A glutamate where a loop gives way to a helix is the most distinctive feature of this site, because the starting binder sets a glutamate of its own beside it. The target is a GNAT family N-acetyltransferase from Planctomycetia, and the binder is a nanobody, a single antibody domain that makes most of its contacts through three loops, CDR1 to CDR3. Every structure and every effect on binding described here was computed, not measured, and any of them may be mistaken.

Target sequence: MNIPTTVNSLNDEPFAVVEQFSEVQIVQLHELVQQQWWGGKRTLEQVRIMAANSSLTIGLADAASGRLIGFCRALTDFIFRATIYDVMVDRAYQGQGLGGKLLDTLCNHPRMQEVSQIYLACEPRLFPFYERWGFKVYEARTEWMVKVQREEL
Starting binder sequence: QVQLVESGGGSVQAGGSLRLSCAASGVTISNYDLGWFRQAPGKQREFVAAITRADGRTYYADSVKGRFTITRDNAKNTMYLQMDSLKPEDTAVYYCNAERFLGRYSGERYWGQGTQVTVSS

This is the structural model for those sequences.
Amino acid sequence: MNIPTTVNSLNDEPFAVVEQFSEVQIVQLHELVQQQWWGGKRTLEQVRIMAANSSLTIGLADAASGRLIGFCRALTDFIFRATIYDVMVDRAYQGQGLGGKLLDTLCNHPRMQEVSQIYLACEPRLFPFYERWGFKVYEARTEWMVKVQREEL
Amino acid sequence: QVQLVESGGGSVQAGGSLRLSCAASGVTISNYDLGWFRQAPGKQREFVAAITRADGRTYYADSVKGRFTITRDNAKNTMYLQMDSLKPEDTAVYYCNAERFLGRYSGERYWGQGTQVTVSS
Repeated sequence: MNIPTTVNSLNDEPFAVVEQFSEVQIVQLHELVQQQWWGGKRTLEQVRIMAANSSLTIGLADAASGRLIGFCRALTDFIFRATIYDVMVDRAYQGQGLGGKLLDTLCNHPRMQEVSQIYLACEPRLFPFYERWGFKVYEARTEWMVKVQREEL
Repeated sequence: QVQLVESGGGSVQAGGSLRLSCAASGVTISNYDLGWFRQAPGKQREFVAAITRADGRTYYADSVKGRFTITRDNAKNTMYLQMDSLKPEDTAVYYCNAERFLGRYSGERYWGQGTQVTVSS
């Protein structure tokens, strides 16, 4: 489906939500990943594969330049379970509520509305932040098990 | 009708140089993020270089950093890839690309037809 593109830039809308990424924005996503303590060894091609194979991806782009400055993603069947990964805001843009904008966009996304349970993992210091979207520490009867096939480093 | 037309490909000995051009019509390139990609036989298309529309920031694949330079000339509506210190591994069809994604579900993406670069050892 071809959707006409109309650019109406308003002075008070500094960031645009994107769900598809240009090739430049994939490079910029890689730079965001490199800012994270867990992401320094991930390659551009691995980031491209990750974005292409995520069920839903949300980016925040500078409205004027198109520079990608925020990202998050979900893996989901769109009906029973979703897991949120990689909530990231460029260091230069932190402290402006953009992590919250990413979560609002993802959690309120039309395709997420039938999902029964949404999961994430975070450091305990971030519990108060995620609790604002209704996340709670999950006490389950089951435990996570892991099989390590390749080190991420 | 939007067209991107690559030129400047050819054969060169290792260590040589080539300059690729991508002439655009039907769009104004200053409104687009511009890029060069390449595809060697039997391989997936890979990123080579890009230049952003607003601030002209450049990005390069690790394999070409220091050897390739992307530029644009808005007056001629043309982008260039200067390729120096060429290696046999640079042998590929080179494609130019123009993209912009604005808003949640919209965007424009155009590709050229490609130009062959062959680097002999």

Residues are numbered sequentially along each chain, not by an antibody scheme. The target's glutamate is E23, and the binder's is E99 in CDR3. Despite their like charges, the E99 side chain hydrogen-bonds to the backbone of E23 and packs on S22 and E23. Around this point the target offers a loop (E19 to S22), a helix with V24, V27, Q28 and E31 along it, and a second loop (A64 to R67). The binder's CDR3 covers the first loop, its CDR2 reaches the second, and Y59 at the edge of CDR2 meets the helix. R104 in CDR3 forms a salt bridge with the target's E19.

**Variant 1: D33M**

The mutation D33M was predicted to be strongly damaging, so the parent sequence stayed as it was. D33 lies in CDR1 and packed on V24 of the target's helix. With methionine there, the model no longer settled on a dependable binding arrangement. The old contact does not explain this, since a hydrophobic side chain might be expected to suit a valine. Perhaps the loss of the aspartate's charge mattered more.

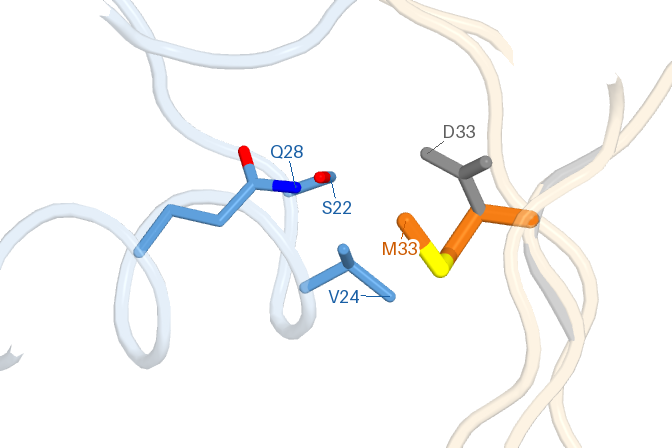
D33M laid onto the parent's pose, with the old side chain in gray, the new one in orange and target residues S22, V24 and Q28 in blue. Only one of the repeated predictions is pictured each time, with dashes for its possible hydrogen bonds; the text counts only contacts that most of the models share.

**Variant 2: L102N**

L102N, in CDR3, was predicted to be neutral, and the parent sequence was retained. L102 had no lasting contact with the target, and N102 only grazed A16, V17, V18, A63 and G66. Elsewhere the binder's D33 side chain gained a hydrogen bond to S22, and R53 came to pack on S65. The leucine had little contact to lose, which probably explains why a polar replacement changed so little.

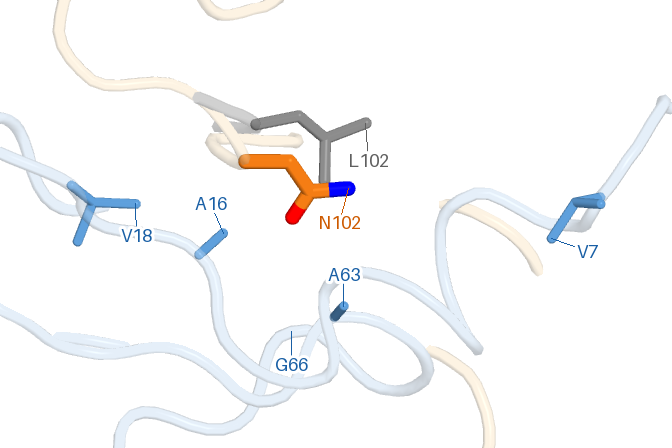
L102N beside target residues V7, A16, V18, A63 and G66.

**Variant 3: R53F/E99F**

Together, R53F in CDR2 and E99F in CDR3 were predicted to be strongly damaging, and neither was kept. R53 had made only fleeting contact with A64, S65 and G66, whereas E99 packed on S22 and E23 and hydrogen-bonded to the backbone of E23. The variant gave no trustworthy pose. Phenylalanine cannot replace the hydrogen bond made by the E99 side chain, a likely contributor, although the pair does not show which mutation did the harm.

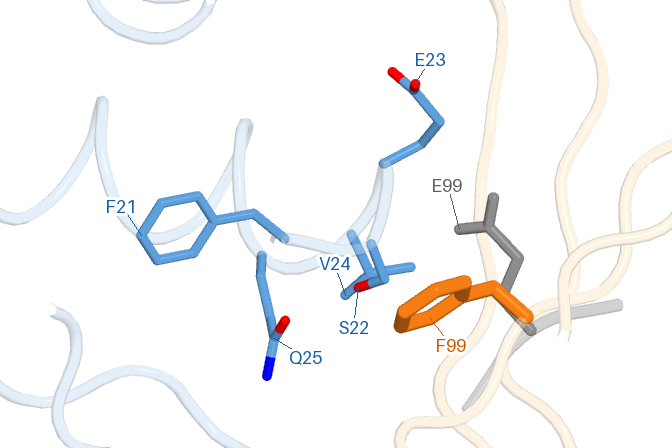
E99F from this variant, with target residues F21, S22, E23, V24 and Q25.

**Variant 4: R57G/E99D**

R57G and E99D were also predicted to be strongly damaging as a pair, leaving the parent sequence in place. R57, in CDR2, sat near the target's R67, an unfavorable pairing of like charges that glycine would remove. Aspartate keeps the negative charge of E99 but is one carbon shorter. Again the model found no reliable arrangement. The shorter acid may not have reached the backbone of E23 as glutamate did, but the loss of R57 could equally be involved.

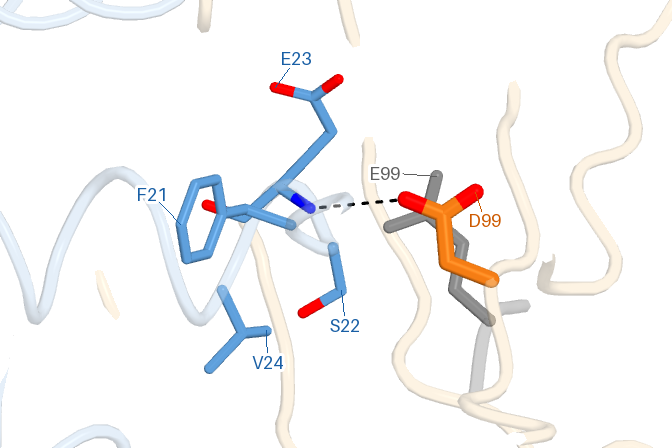
E99D from this variant, with target residues F21, S22, E23 and V24.

**Variant 5: G103L**

G103L was predicted to be strongly damaging, and the glycine was kept. G103 is in CDR3, where it lightly touched V17 and V18 on a strand of the target. Once leucine replaced it, no pose could be relied on. The valines might seem to invite a hydrophobic partner, but a plausible reading is that the loop had no room for a bulky side chain here.

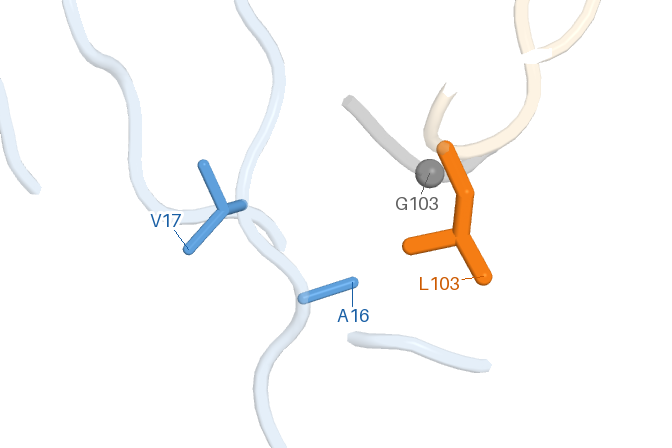
G103L beside target residues A16 and V17.

**Variant 6: R53F/F101I**

The pair R53F and F101I was predicted to be advantageous and became the new parent sequence. In CDR2, F53 packed on S65, where R53 had made only passing contact. In CDR3, I101 packed on S22 alone, while F101 had also covered Q20 and F21. R104 lost a backbone-to-backbone hydrogen bond with V17. The contacts therefore do not fully account for the gain, though the firmer packing of F53 may have helped. The result also shows that F53 can be accommodated, which makes E99F the likelier cause of the trouble in variant 3.

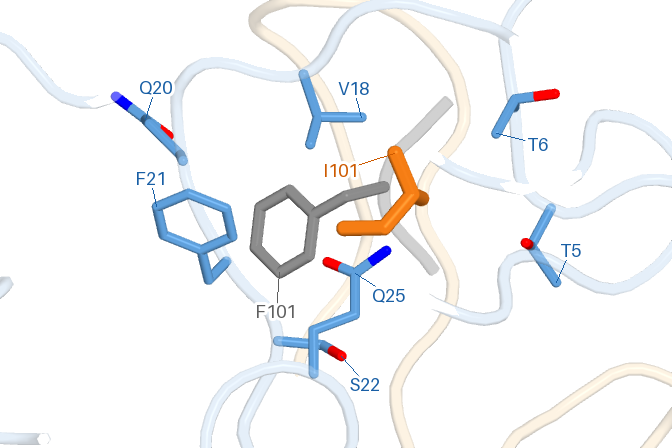
F101I from this variant, with target residues T5, T6, V18, Q20, F21, S22 and Q25.

**Variant 7: D33L**

D33L, tried on the new parent sequence, was predicted to be strongly damaging and was dropped. D33 still packed on V24, and with leucine in its place the model again failed to produce a convincing pose. Methionine had fared the same way. Both replacements are uncharged and hydrophobic, so the shared result suggests that the acidic group matters here, even though the listed contact with V24 does not show why.

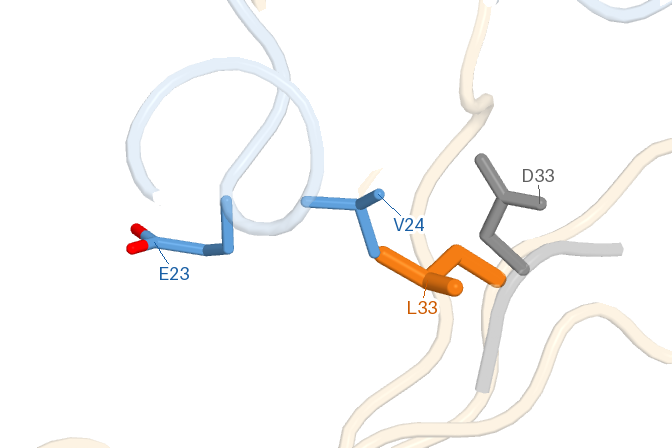
D33L laid onto the parent's pose, with target residues E23 and V24.

**Variant 8: A54G/R104V**

A54G in CDR2 and R104V in CDR3 were jointly predicted to be damaging, so the parent sequence did not change. A54 had packed on S65, and G54 made no steady contact. V104 still packed on V17 and E19 but could not form the salt bridge that R104 made with E19. Y105 also lost its packing on E19, while the backbone of I101 gained a hydrogen bond to Q25. The missing positive charge beside E19 is a reasonable explanation, but the loss at position 54 may have contributed.

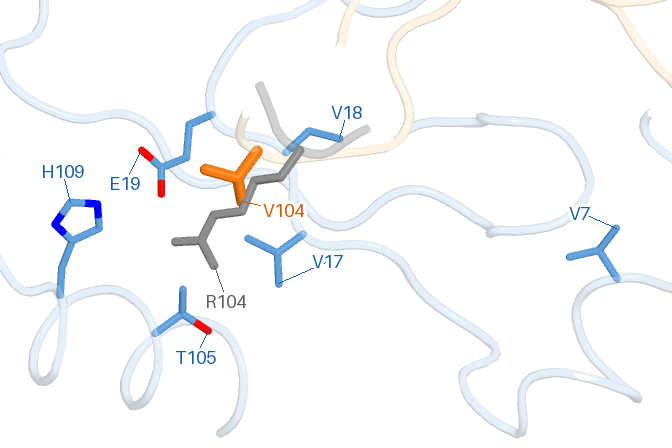
R104V from this variant, with target residues V7, V17, V18, E19, T105 and H109.

**Variant 9: L102N**

Repeated on the improved parent sequence, L102N was once more predicted to be neutral, and L102 stayed. N102 merely brushed A16 and V18, but the whole pose shifted. I101 now packed on V18 and made a backbone hydrogen bond to Q25, and R104 regained its backbone-to-backbone hydrogen bond with V17. In exchange, Y59 no longer packed on Q28. These gains and losses may roughly have cancelled.

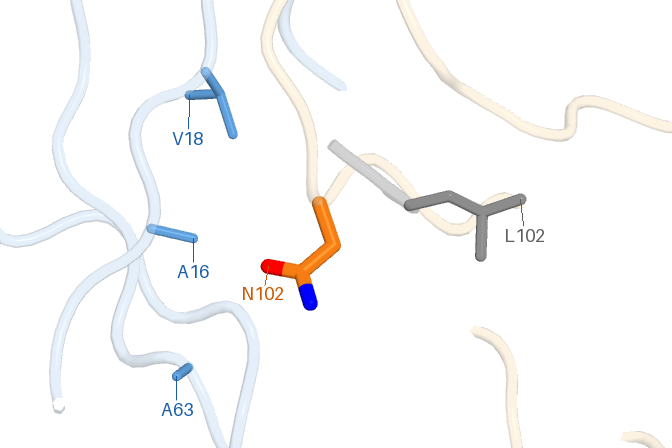
L102N, with the parent binder laid onto the new pose, beside target residues A16, V18 and A63.

**Variant 10: R104H/Y105L**

R104H and Y105L, neighbors in CDR3, were predicted to be strongly damaging in combination, and the parent sequence was kept. R104 had packed on V17 and E19 and paired with E19 in a salt bridge, while H104 barely met V17. Y105 had packed on E19, and L105 made no steady contact. The pose shifted, and Y59 lost both its packing on Q28 and its hydrogen bond to it. The loss of arginine's firm positive charge opposite E19 probably mattered, though the two mutations cannot be separated.

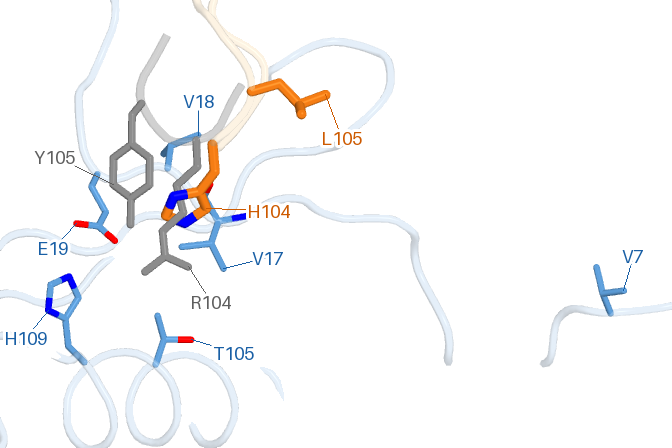
R104H and Y105L, with target residues V7, V17, V18, E19, T105 and H109.

**Variant 11: Y59W/G103I**

The combination of Y59W and G103I was predicted to be strongly damaging, and neither mutation was carried forward. Y59 had packed on V27, Q28 and E31 of the target's helix and hydrogen-bonded to Q28. G103 had no steady contact. The variant yielded no dependable pose. Since G103L had failed on its own, the added bulk of I103 is a plausible cause, but W59 cannot be cleared of blame.

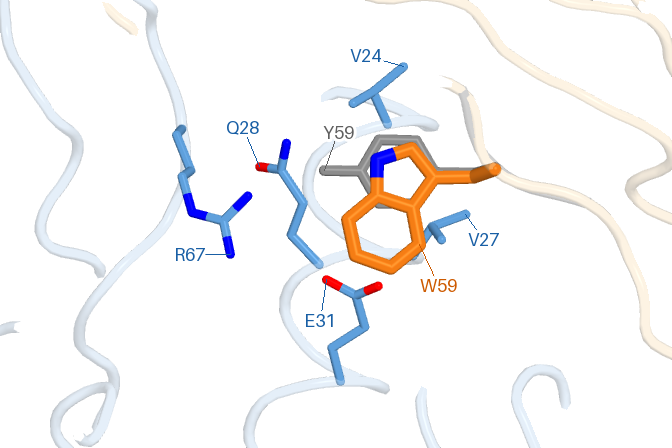
Y59W laid onto the parent's pose, with target residues V24, V27, Q28, E31 and R67.

**Variant 12: A54Y**

A54Y was predicted to be advantageous, and it joined the parent sequence. A54, in CDR2, had packed on S65 alone, whereas Y54 packed on both A64 and S65. As the only mutation made, it can be given the credit. The larger aromatic side chain probably helped by covering more of this small-residue loop.

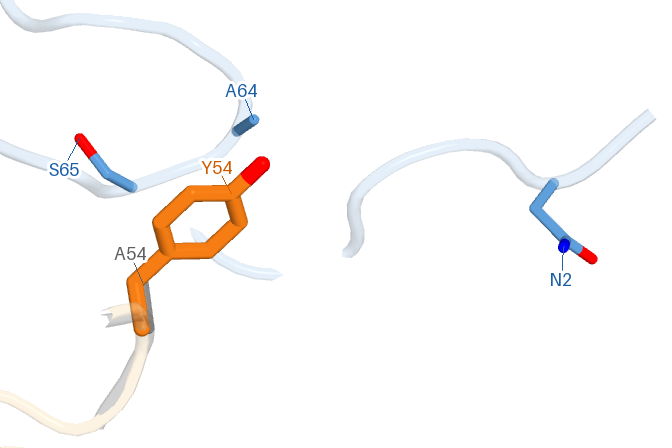
A54Y beside target residues N2, A64 and S65.

**Variant 13: Y105R/G107I**

Y105R and G107I, both in CDR3, were together predicted to be advantageous and were carried forward. R105 kept the packing on E19 and the backbone hydrogen bond to Q20 that Y105 had made, and added a salt bridge with E19. I107 packed on Q20, F21 and S22, where G107 had touched nothing steadily. I101 moved its packing from S22 to Q25, and R109 lost a salt bridge with E23. A positive charge beside the acidic E19 is a sensible reason for the gain, but I107 may deserve part of the credit.

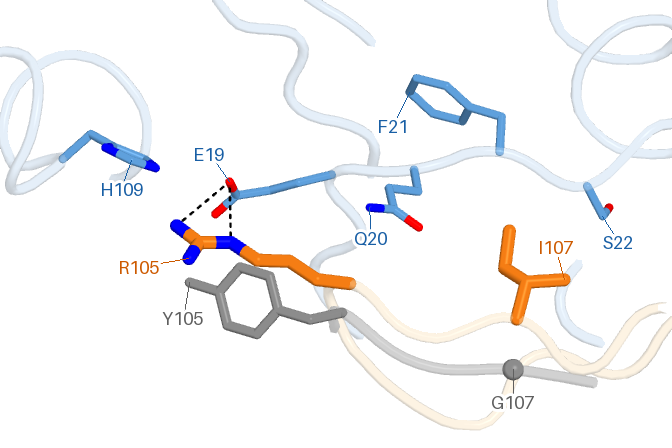
Y105R and G107I, with target residues E19, Q20, F21, S22 and H109.

**Variant 14: T52H/I107W**

T52H in CDR2 and I107W in CDR3 were predicted to be strongly damaging as a pair, and the parent sequence stood. H52 gained contacts, packing on V24, S65 and R67, with its side chain hydrogen-bonding to the backbone of S65. T52 had only skimmed V24. W107, however, packed on Q20 alone, giving up F21 and S22. Y59 lost its packing on Q28 and R105 its backbone hydrogen bond to Q20. Tryptophan may have been too large for the place isoleucine filled, although H52 could also have done harm.

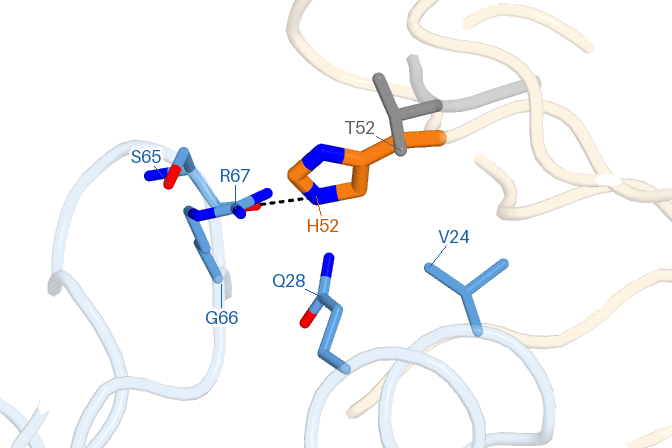
T52H from this variant, with target residues V24, Q28, S65, G66 and R67.

**Variant 15: Y54T**

Y54T was predicted to be damaging, so Y54 remained. The T54 side chain hydrogen-bonded to the backbone of S65 and still packed on S65, but it lost A64. T52 gained packing on V24. The new hydrogen bond evidently did not make up for the change in the model, perhaps because threonine covers less surface than tyrosine.

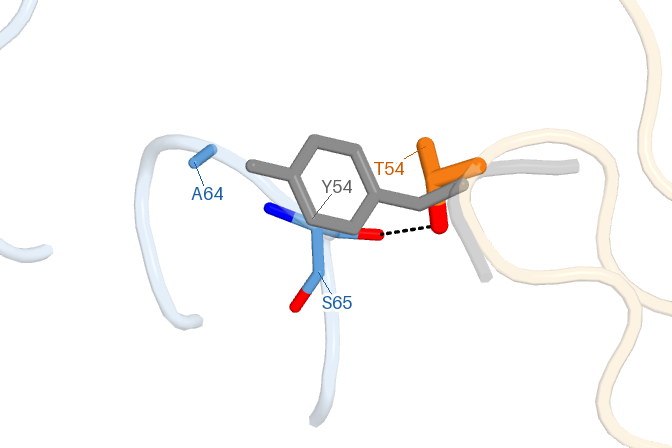
Y54T beside target residues A64 and S65.

**What this target wants from a binder**

The best design overall was the parent sequence left by variant 13, which carries R53F, A54Y, F101I, Y105R and G107I. It was predicted to bind far better than the starting sequence, with a confidently modelled interface.

Final binder sequence: QVQLVESGGGSVQAGGSLRLSCAASGVTISNYDLGWFRQAPGKQREFVAAITFYDGRTYYADSVKGRFTITRDNAKNTMYLQMDSLKPEDTAVYYCNAERILGRRSIERYWGQGTQVTVSS

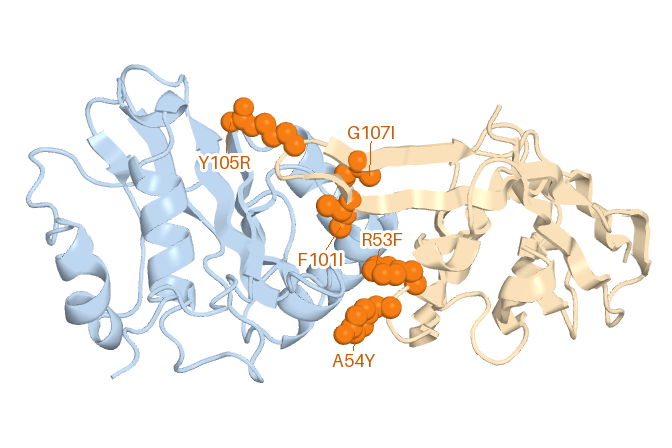
The whole final complex, with the target in pale blue, the binder in pale orange and the side chains that differ from the start shown as orange spheres.

The predictions favor arginines in CDR3 facing the target's E19. In the final model R104 and R105 both form salt bridges with it, and the variants that replaced R104 with valine or histidine fared worse, though always alongside a second mutation. Beside them, I107 covers Q20, F21 and S22. Isoleucine is favored there over glycine or tryptophan, again on the evidence of paired mutations.

Against the loop at A64 and S65, the predictions favor large aromatic side chains in CDR2. This is clearest at position 54, where tyrosine did better than alanine or threonine in single changes. F53 also fits, but it arrived together with I101, so their separate worth is unknown.

D33 and E99 are best left as acids. Both hydrophobic replacements of D33 failed, each on its own. At position 99 neither phenylalanine nor the shorter aspartate was accepted, though each came with a partner. Y59, which packs along the helix and hydrogen-bonds to Q28, is also best kept, since its only replacement failed in a pair.

Bulk at G103 is to be avoided: leucine failed there alone, and isoleucine failed in a pair. Position 102 is more forgiving, with leucine and asparagine predicted to serve about equally well. The broader lesson is that new contacts alone do not ensure a better prediction. Charge should answer charge at E19, large side chains should go where the loop at A64 and S65 accepts them, and the tight places in CDR3 should stay small.